A phenylalanine in a loop of the target offered its aromatic ring to the binder at one side of a broad site lined by helices and strands. The target was a GyrI-like domain-containing protein from Leptolinea sp., and its partner was a helical minibinder of 90 residues. The structures and binding effects described here, however plausible, were computed rather than measured.

Target sequence: MTQACEFFEIPETHTLTIRTHTRVEDLPGLIGKSYGAIMQYMGEIGVNVSQEPFVIYYNLDMQNLDVELGFPVSKELPGRGEIKASKLPAGPAARTVYTGPFSDMGPAYEELNKFIKDGGREVTGVAMEYYLTGPETPQEKHQTRIVFPLKK

Starting binder sequence: MSEEFKRRMLEALEEIGRKYASRDGVEGRVARAITKAMARLVELGILSLEKGERNERLIQSWADSVDNEYFKELFRAALEAYRRIRRALQ

A model of the two together, with the target as the first chain:
């Protein structure tokens, strides 16, 4: 089940991220390792993690995914090692929020693509996911925000 | 074979995701991202009934790759679920 799709502007947003390449079968471990490292670093520099984690997919090659994983931060912070100070891709985008089992997300992607095409716009090929589960959210109401940056 | 395995494994991953979510904790949100990535591998057939020890080694490799004990326990739970479901369907 999805919320209505909408166009919006991604605001300029500072991040701490790890960007790397992976095969899809290694993605679960990469997610755990990368966010664990970023969370540990943020704790060491005294910064609370208060915003939702995200994943940015720069391609769809399952044998060589180009992924960027991280957290938004409220101001520019220094990187360390693999953890980079970065920014979200500011600019025009379309989004929706998917609610439900994660096995059923395909139709949400299709709906967002159709919305963009019907609106006369074109994606850049980048896909972003934000994991919106907060406190008190019922378990069967998993929420994932899907964001597609658009060509100008 | 593959439809019943997928169904049971996806249910187990949903339960694992729910168990490892934490109140006000970012670790819970990351746990959902992890379980979503695992579910995708089930949908793609990369995690499957027939791969057996190959899939066990893959899941163990995820557990071995993280230092965070919360995520390690999540992966161990996934491995246990994989083994249980395989035994039930063999």

That phenylalanine, the target's F102, met the binder's first and second helices. The second helix ran across the site, from the target's M39 and P53, past Y131 and E129, to V24 and P28. Each candidate carried one change to the template, meaning the best design so far, and was compared with it.

## Candidate 1: K36R

K36, in the binder's second helix, lay against the target's F102 and M105 and formed a salt bridge with E129. Replacing it with arginine was predicted to be helpful, and the candidate became the template.

R36 kept those partners and also reached the target's Y131. The binder's R40 gained a salt bridge to E129 and a hydrogen bond to Y57, although its R18 lost touch with Q139 and its R32 lost a hydrogen bond to H142. Arginine's flat, charged end probably suited a spot where an acid sat among aromatic rings.

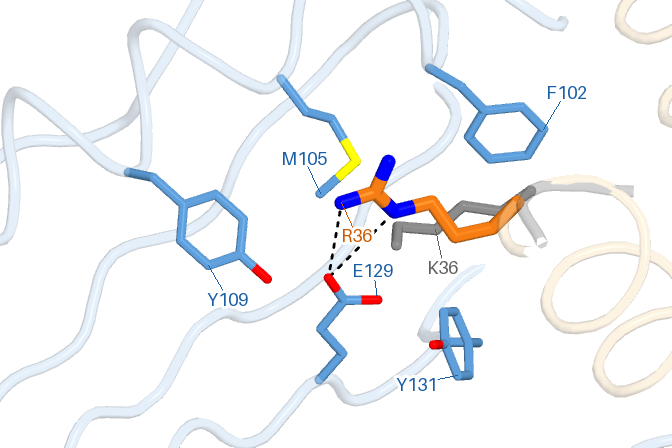
K36R with the target's F102, M105, E129 and Y131, showing the old side chain in gray, the new one in orange and target residues in blue. Here and below, any dashes link polar atoms that lie close in one sampled model; the discussion ignores those that don't recur across predictions.

## Candidate 2: R32K

One turn earlier, the binder's R32 touched the target's F102 and H142. Lysine here was predicted to be harmless, with no advantage, so the template stood. K32 stayed against F102 but no longer met H142, which suggested that this contact mattered little in that template.

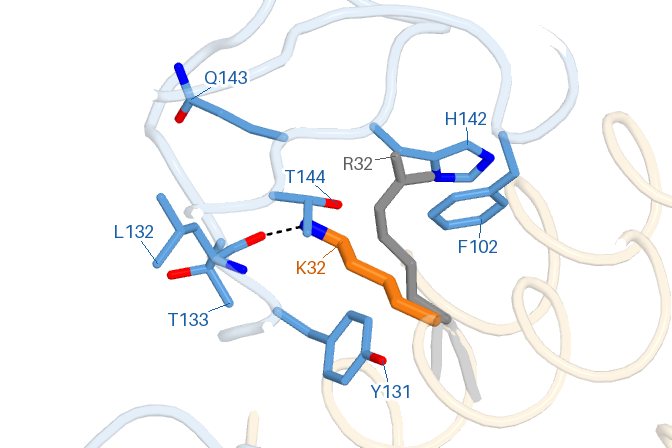
R32K near the target's F102, Y131 and H142.

## Candidate 3: M38L

M38, also in the binder's second helix, rested on the target's P28. The change to leucine was predicted to be harmful.

L38 still met P28, but the binder's L58 lost contact with the target's E25, its W62 lost a hydrogen bond to the E25 backbone, and its F75 parted from G29. A branched side chain may have fitted less well than flexible methionine, unsettling the neighboring helices.

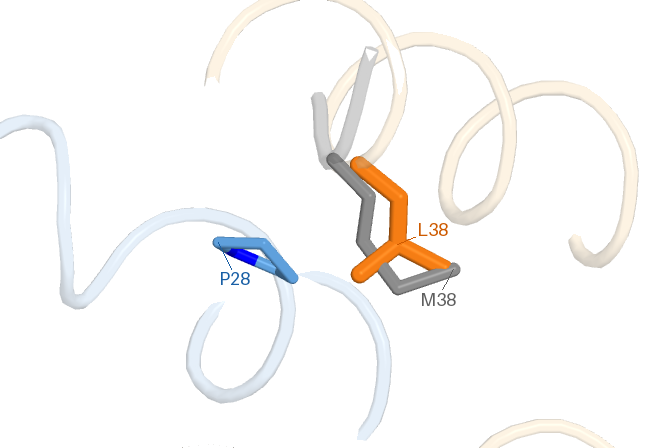
M38L beside the target's P28.

## Candidate 4: E27R

Near the start of the second helix, the binder's E27 leaned on the target's M39. Reversing its charge with arginine was predicted to be harmless but brought no gain, and it was not kept. R27 touched the same methionine, a contact that probably relied on the carbon stem common to both side chains.

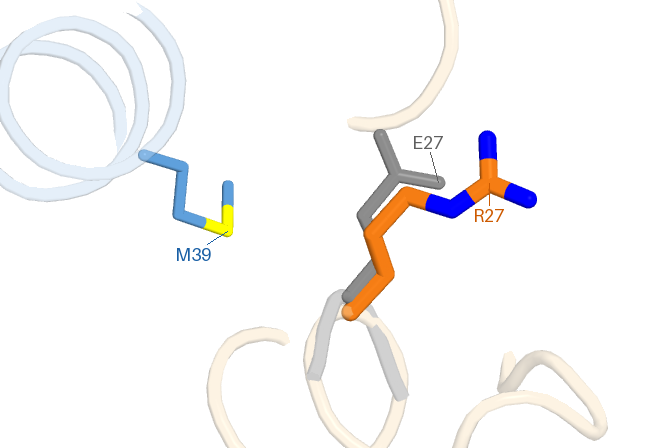
E27R beside the target's M39.

## Candidate 5: R36M

The binder's R36 bridged to the target's E129 while touching F102, M105 and Y131. Methionine in its place was predicted to be harmful.

M36 retained F102 and Y131 but gave up M105 and the salt bridge. The binder's E14 also lost P101 and its hydrogen bond to the F102 backbone. New contacts from the binder's R32 to H142 and its E43 to S103 did not compensate. A long nonpolar chain apparently could not replace the positive charge.

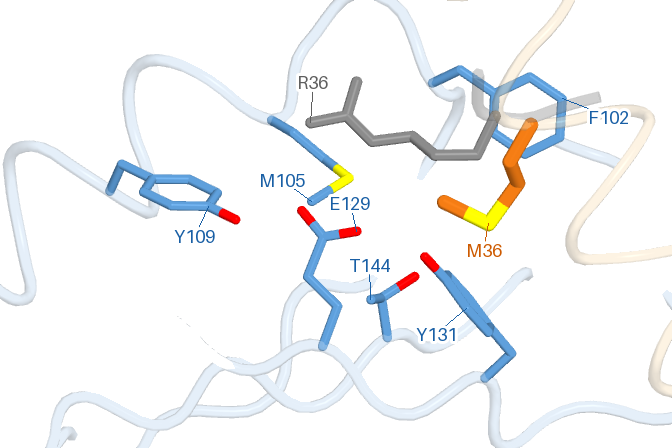
R36M among the target's F102, M105, E129 and Y131.

## Candidate 6: N68A

N68, in the loop before the binder's fourth helix, only grazed the target's M39. Trimming it to alanine was predicted to be harmful.

A68 made no lasting contact with the target, while the binder's R32 regained its hydrogen bond to H142. These contacts hardly explained the result. Asparagine often steadies turns, so the cost may have lain within the binder.

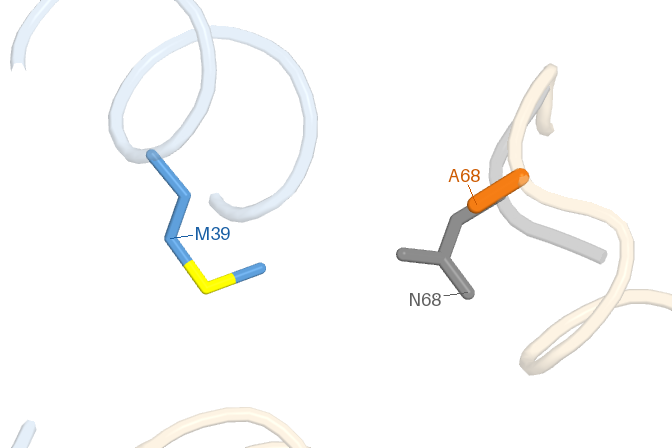
N68A near the target's M39.

## Candidate 7: I46H

The binder's I46, in the loop after the second helix, brushed the target's V24 and E25. A histidine there was predicted to be harmful.

H46 made fuller contact with both residues, so the contacts alone did not account for the outcome. The polar ring may have been a poor substitute for isoleucine in the binder's own packing.

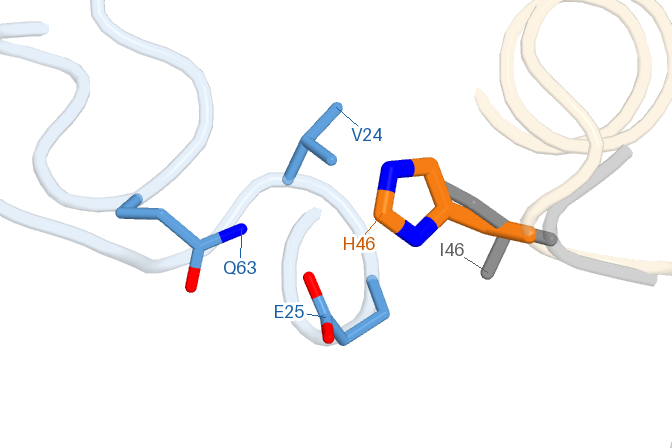
I46H beside the target's V24 and E25.

## Candidate 8: T35I

T35, midway along the binder's second helix, lay against the target's F102. Isoleucine was predicted to be helpful, and this candidate, which also carried R36, became the template.

I35 met the same ring. Elsewhere, the binder's V30 reached the target's F71, and its R32 recovered the hydrogen bond to H142. Isoleucine branches close to the backbone as threonine does, but has no hydroxyl, so it probably offered F102 a more nonpolar surface of similar shape.

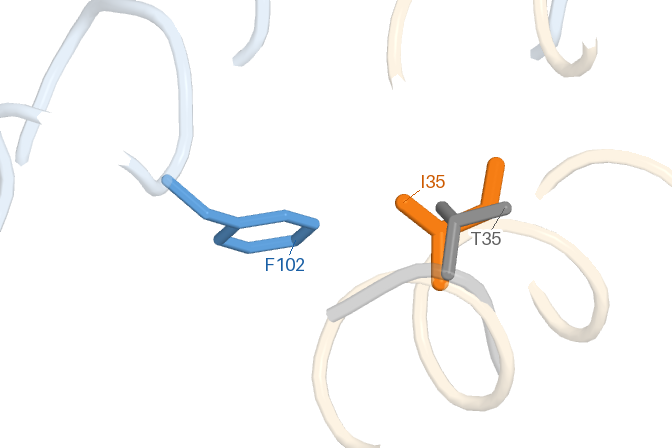
T35I against the target's F102.

## Candidate 9: V30R

The binder's V30, in the second helix, nestled among the target's Y35, P53 and F71. Introducing arginine was predicted to be harmful.

R30 kept these neighbors and added M39. The binder's A33 gained the target's Y35, while its V26 lost the target's F71. The likely cost was a long, charged side chain in a largely nonpolar hollow, with no acid to pair with.

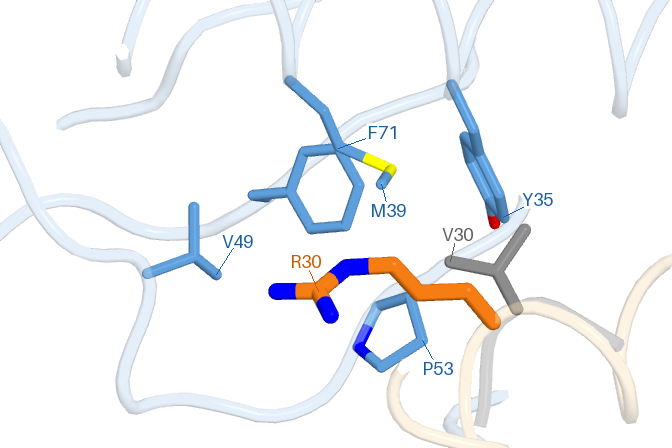
V30R among the target's Y35, M39, P53 and F71.

## Candidate 10: A21R

In the loop between the binder's first two helices, A21 just skimmed the target's E136. The change to arginine was predicted to be harmless, and the template remained as it was. R21 leaned on E136 without forming a salt bridge. Opposite charges at the rim probably gained little where water could satisfy both.

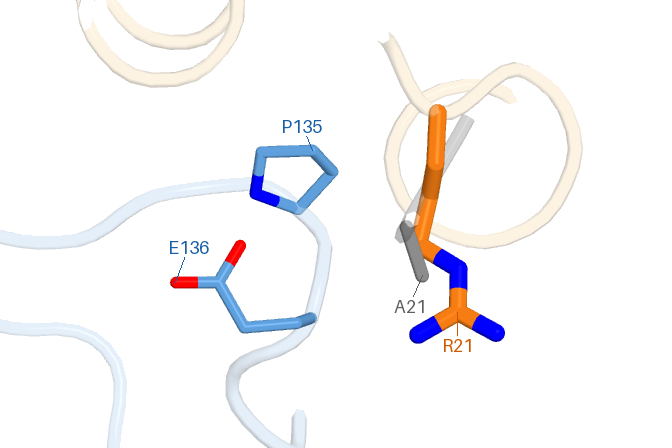
A21R near the target's P135 and E136.

## Candidate 11: A33I

A33, in the binder's second helix, faced the target's Y131. Enlarging it to isoleucine was predicted to be harmful.

I33 additionally touched the target's I31, Y35 and P53, and the binder's R36 regained M105, a contact missing from this template. However, the binder's E14 lost P101 and the F102 backbone, and its R29 lost L132. The added bulk may have propped the helix away from its earlier seat.

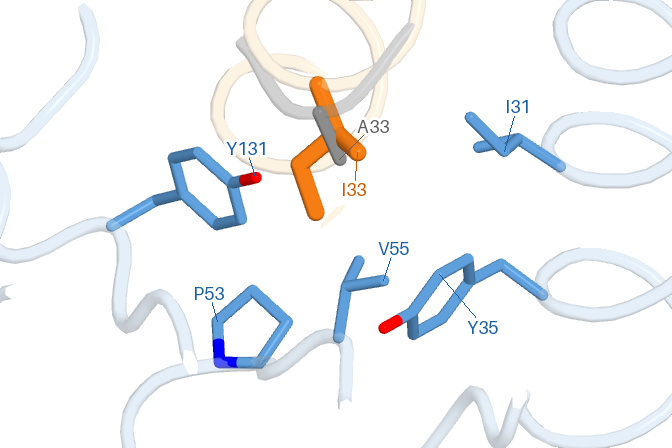
A33I among the target's I31, Y35, P53 and Y131.

## Candidate 12: I35L

The binder's I35 rested on the target's F102. Its isomer leucine was predicted to be harmful.

L35 still touched the ring, and the binder's R36 gained M105, but its R29 lost L132 and T133 and its R32 lost Y131. Since leucine is about as hydrophobic as isoleucine, shape probably mattered too. Of the residues tried here, only isoleucine was both nonpolar and branched next to the backbone.

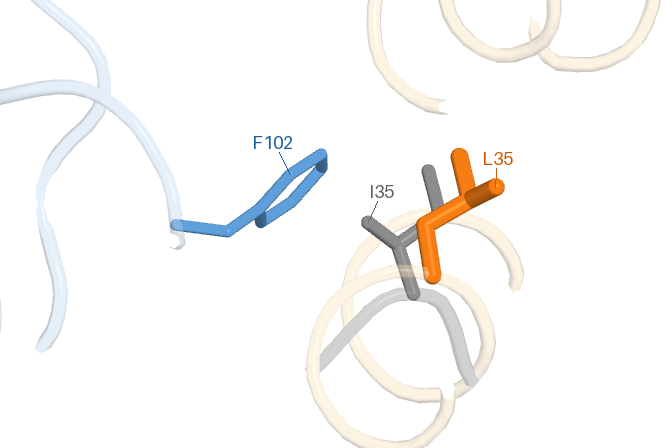
I35L against the target's F102.

## Candidate 13: A39Q

One turn further along, the binder's A39 made only glancing contact with the target's F102. Glutamine was predicted to be very harmful.

Q39 engaged the ring no better. The binder's E14 lost its hydrogen bond to the F102 backbone, its R32 lost Y131, and its L44 lost V24. Losses so widely spread suggested that a larger, polar side chain could not fit without shifting the binder.

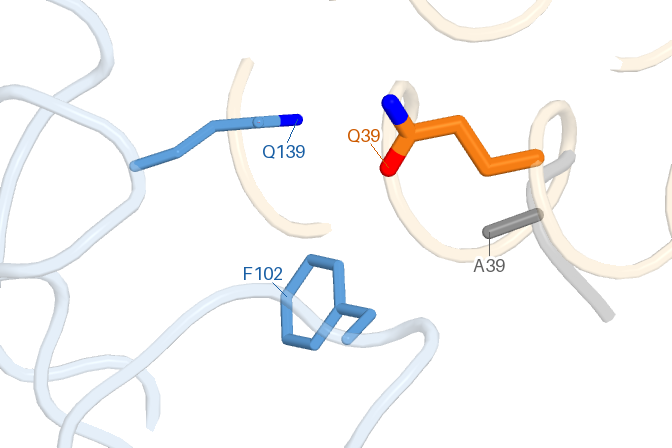
A39Q near the target's F102 and Q139.

## Candidate 14: L41F

Toward the end of the second helix, the binder's L41 sat against the target's V24, E25 and P28. Exchanging it for phenylalanine was predicted to be strongly harmful.

F41 had the same partners, and the binder's R36 and A39 gained contact with M105 and F102, respectively. Yet its E14 lost P101 and the F102 backbone, and its R29 lost T133. The rigid ring probably fitted poorly where leucine had sat, disturbing distant parts of the interface.

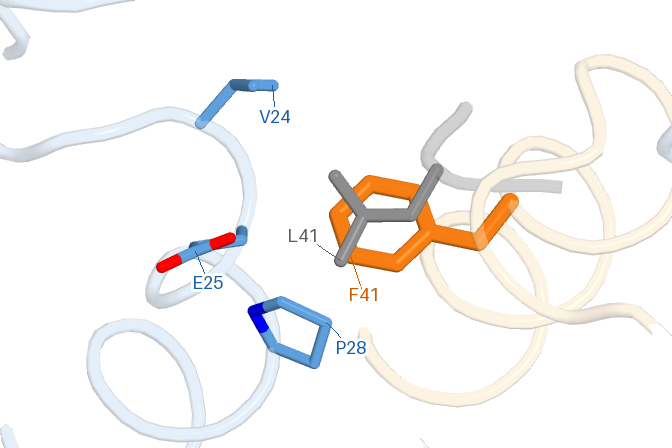
L41F against the target's V24, E25 and P28.

## Candidate 15: L10E

L10, in the binder's first helix, touched the target's S103. Glutamate was predicted to be harmless here, though no better, and was not carried forward. E10 kept the contact, which suggested a position exposed enough to accept either a nonpolar or a charged side chain.

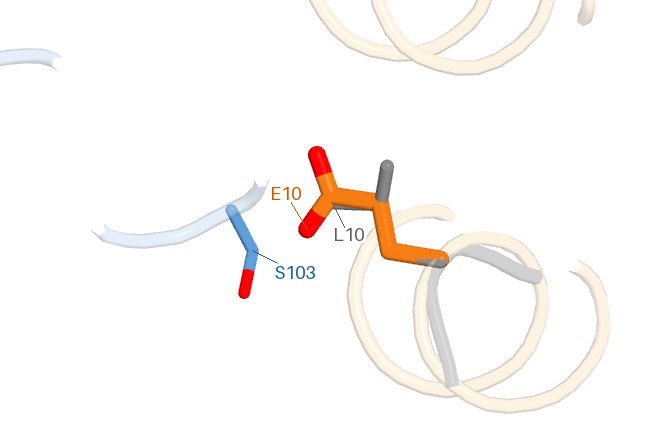
L10E beside the target's S103.

## Candidate 16: R36Y

In this template, the binder's R36 lay against the target's F102 and Y131 and paired with E129. The change to tyrosine was predicted to be harmful.

Y36 met both rings but could form no salt bridge. The binder's E43 gained S103, whereas its E14 lost P101 and the F102 backbone and its R29 lost L132. As with methionine, keeping the aromatic contacts seemed insufficient once the charge was gone.

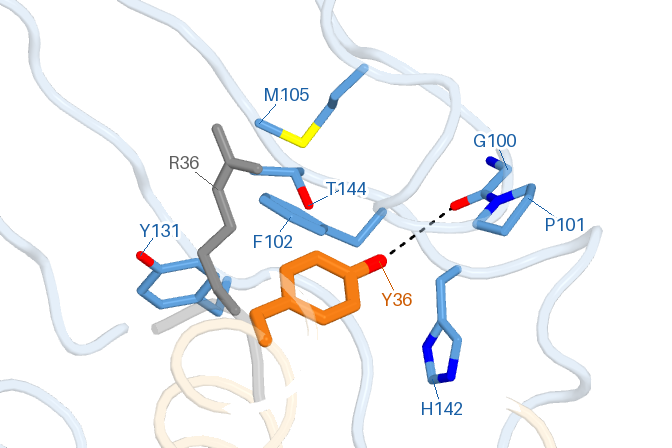
R36Y near the target's F102, M105 and Y131.

## Candidate 17: L41K

The binder's L41, which covered the target's V24, E25 and P28, was changed to lysine. The effect was predicted to be very harmful.

K41 kept those neighbors and formed a hydrogen bond to the V24 backbone, while the binder's R36 gained M105 and its E43 gained S103. However, the binder's R32 and R36 both lost Y131, and its A37 lost L27. The hydrogen bond probably could not repay placing a charge against a mostly nonpolar patch. Together with phenylalanine, this pointed to a need for both leucine's shape and its nonpolar character.

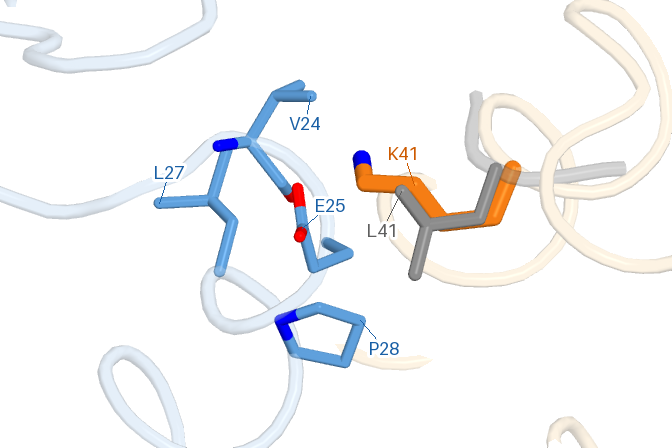
L41K against the target's V24, E25, L27 and P28.

## What the target favored

The best design was candidate 8, which combined K36R and T35I. It was predicted to bind far better than the starting design, and its interface was modelled with confidence.

Final binder sequence: MSEEFKRRMLEALEEIGRKYASRDGVEGRVARAIIRAMARLVELGILSLEKGERNERLIQSWADSVDNEYFKELFRAALEAYRRIRRALQ

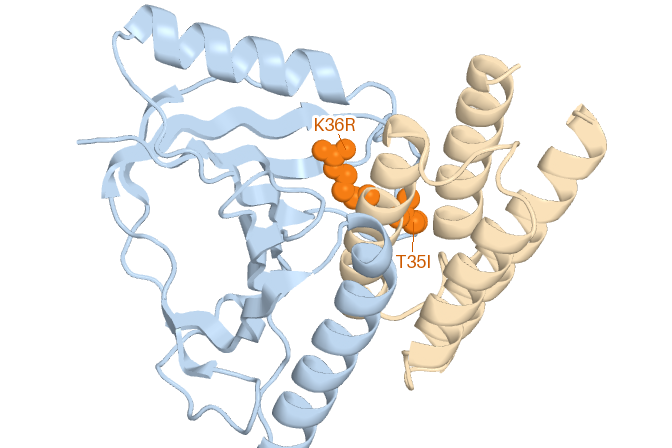
The final complex, with the target in pale blue, the binder in pale orange and the side chains that differ from the start as orange spheres.

The predictions favored an interface carried by the binder's second helix. Position 36 did best with arginine, which joined the binder's R40 in pairing with the target's E129 while lying against F102 and Y131. Position 35 did best with nonpolar, closely branched isoleucine against F102. The binder's M38 and L41 suited the patch around the target's P28, its V30 suited the hollow by Y35 and P53, and alanine was preferred at binder positions 33 and 39.

Backbone hydrogen bonds from the binder's E14 to the target's F102, and from its W62 to E25, flanked this helix. Neither residue was varied, but several harmful changes broke one of these bonds. Binder positions 10, 21, 27 and 32 each tolerated the one alternative tried, while the loop residues I46 and N68 were better retained despite their faint contacts.

Above all, the predictions favored close fit over additional contacts. They argued against removing the charge at binder position 36, introducing one at 30 or 41, and adding bulk at 33, 39 or 41.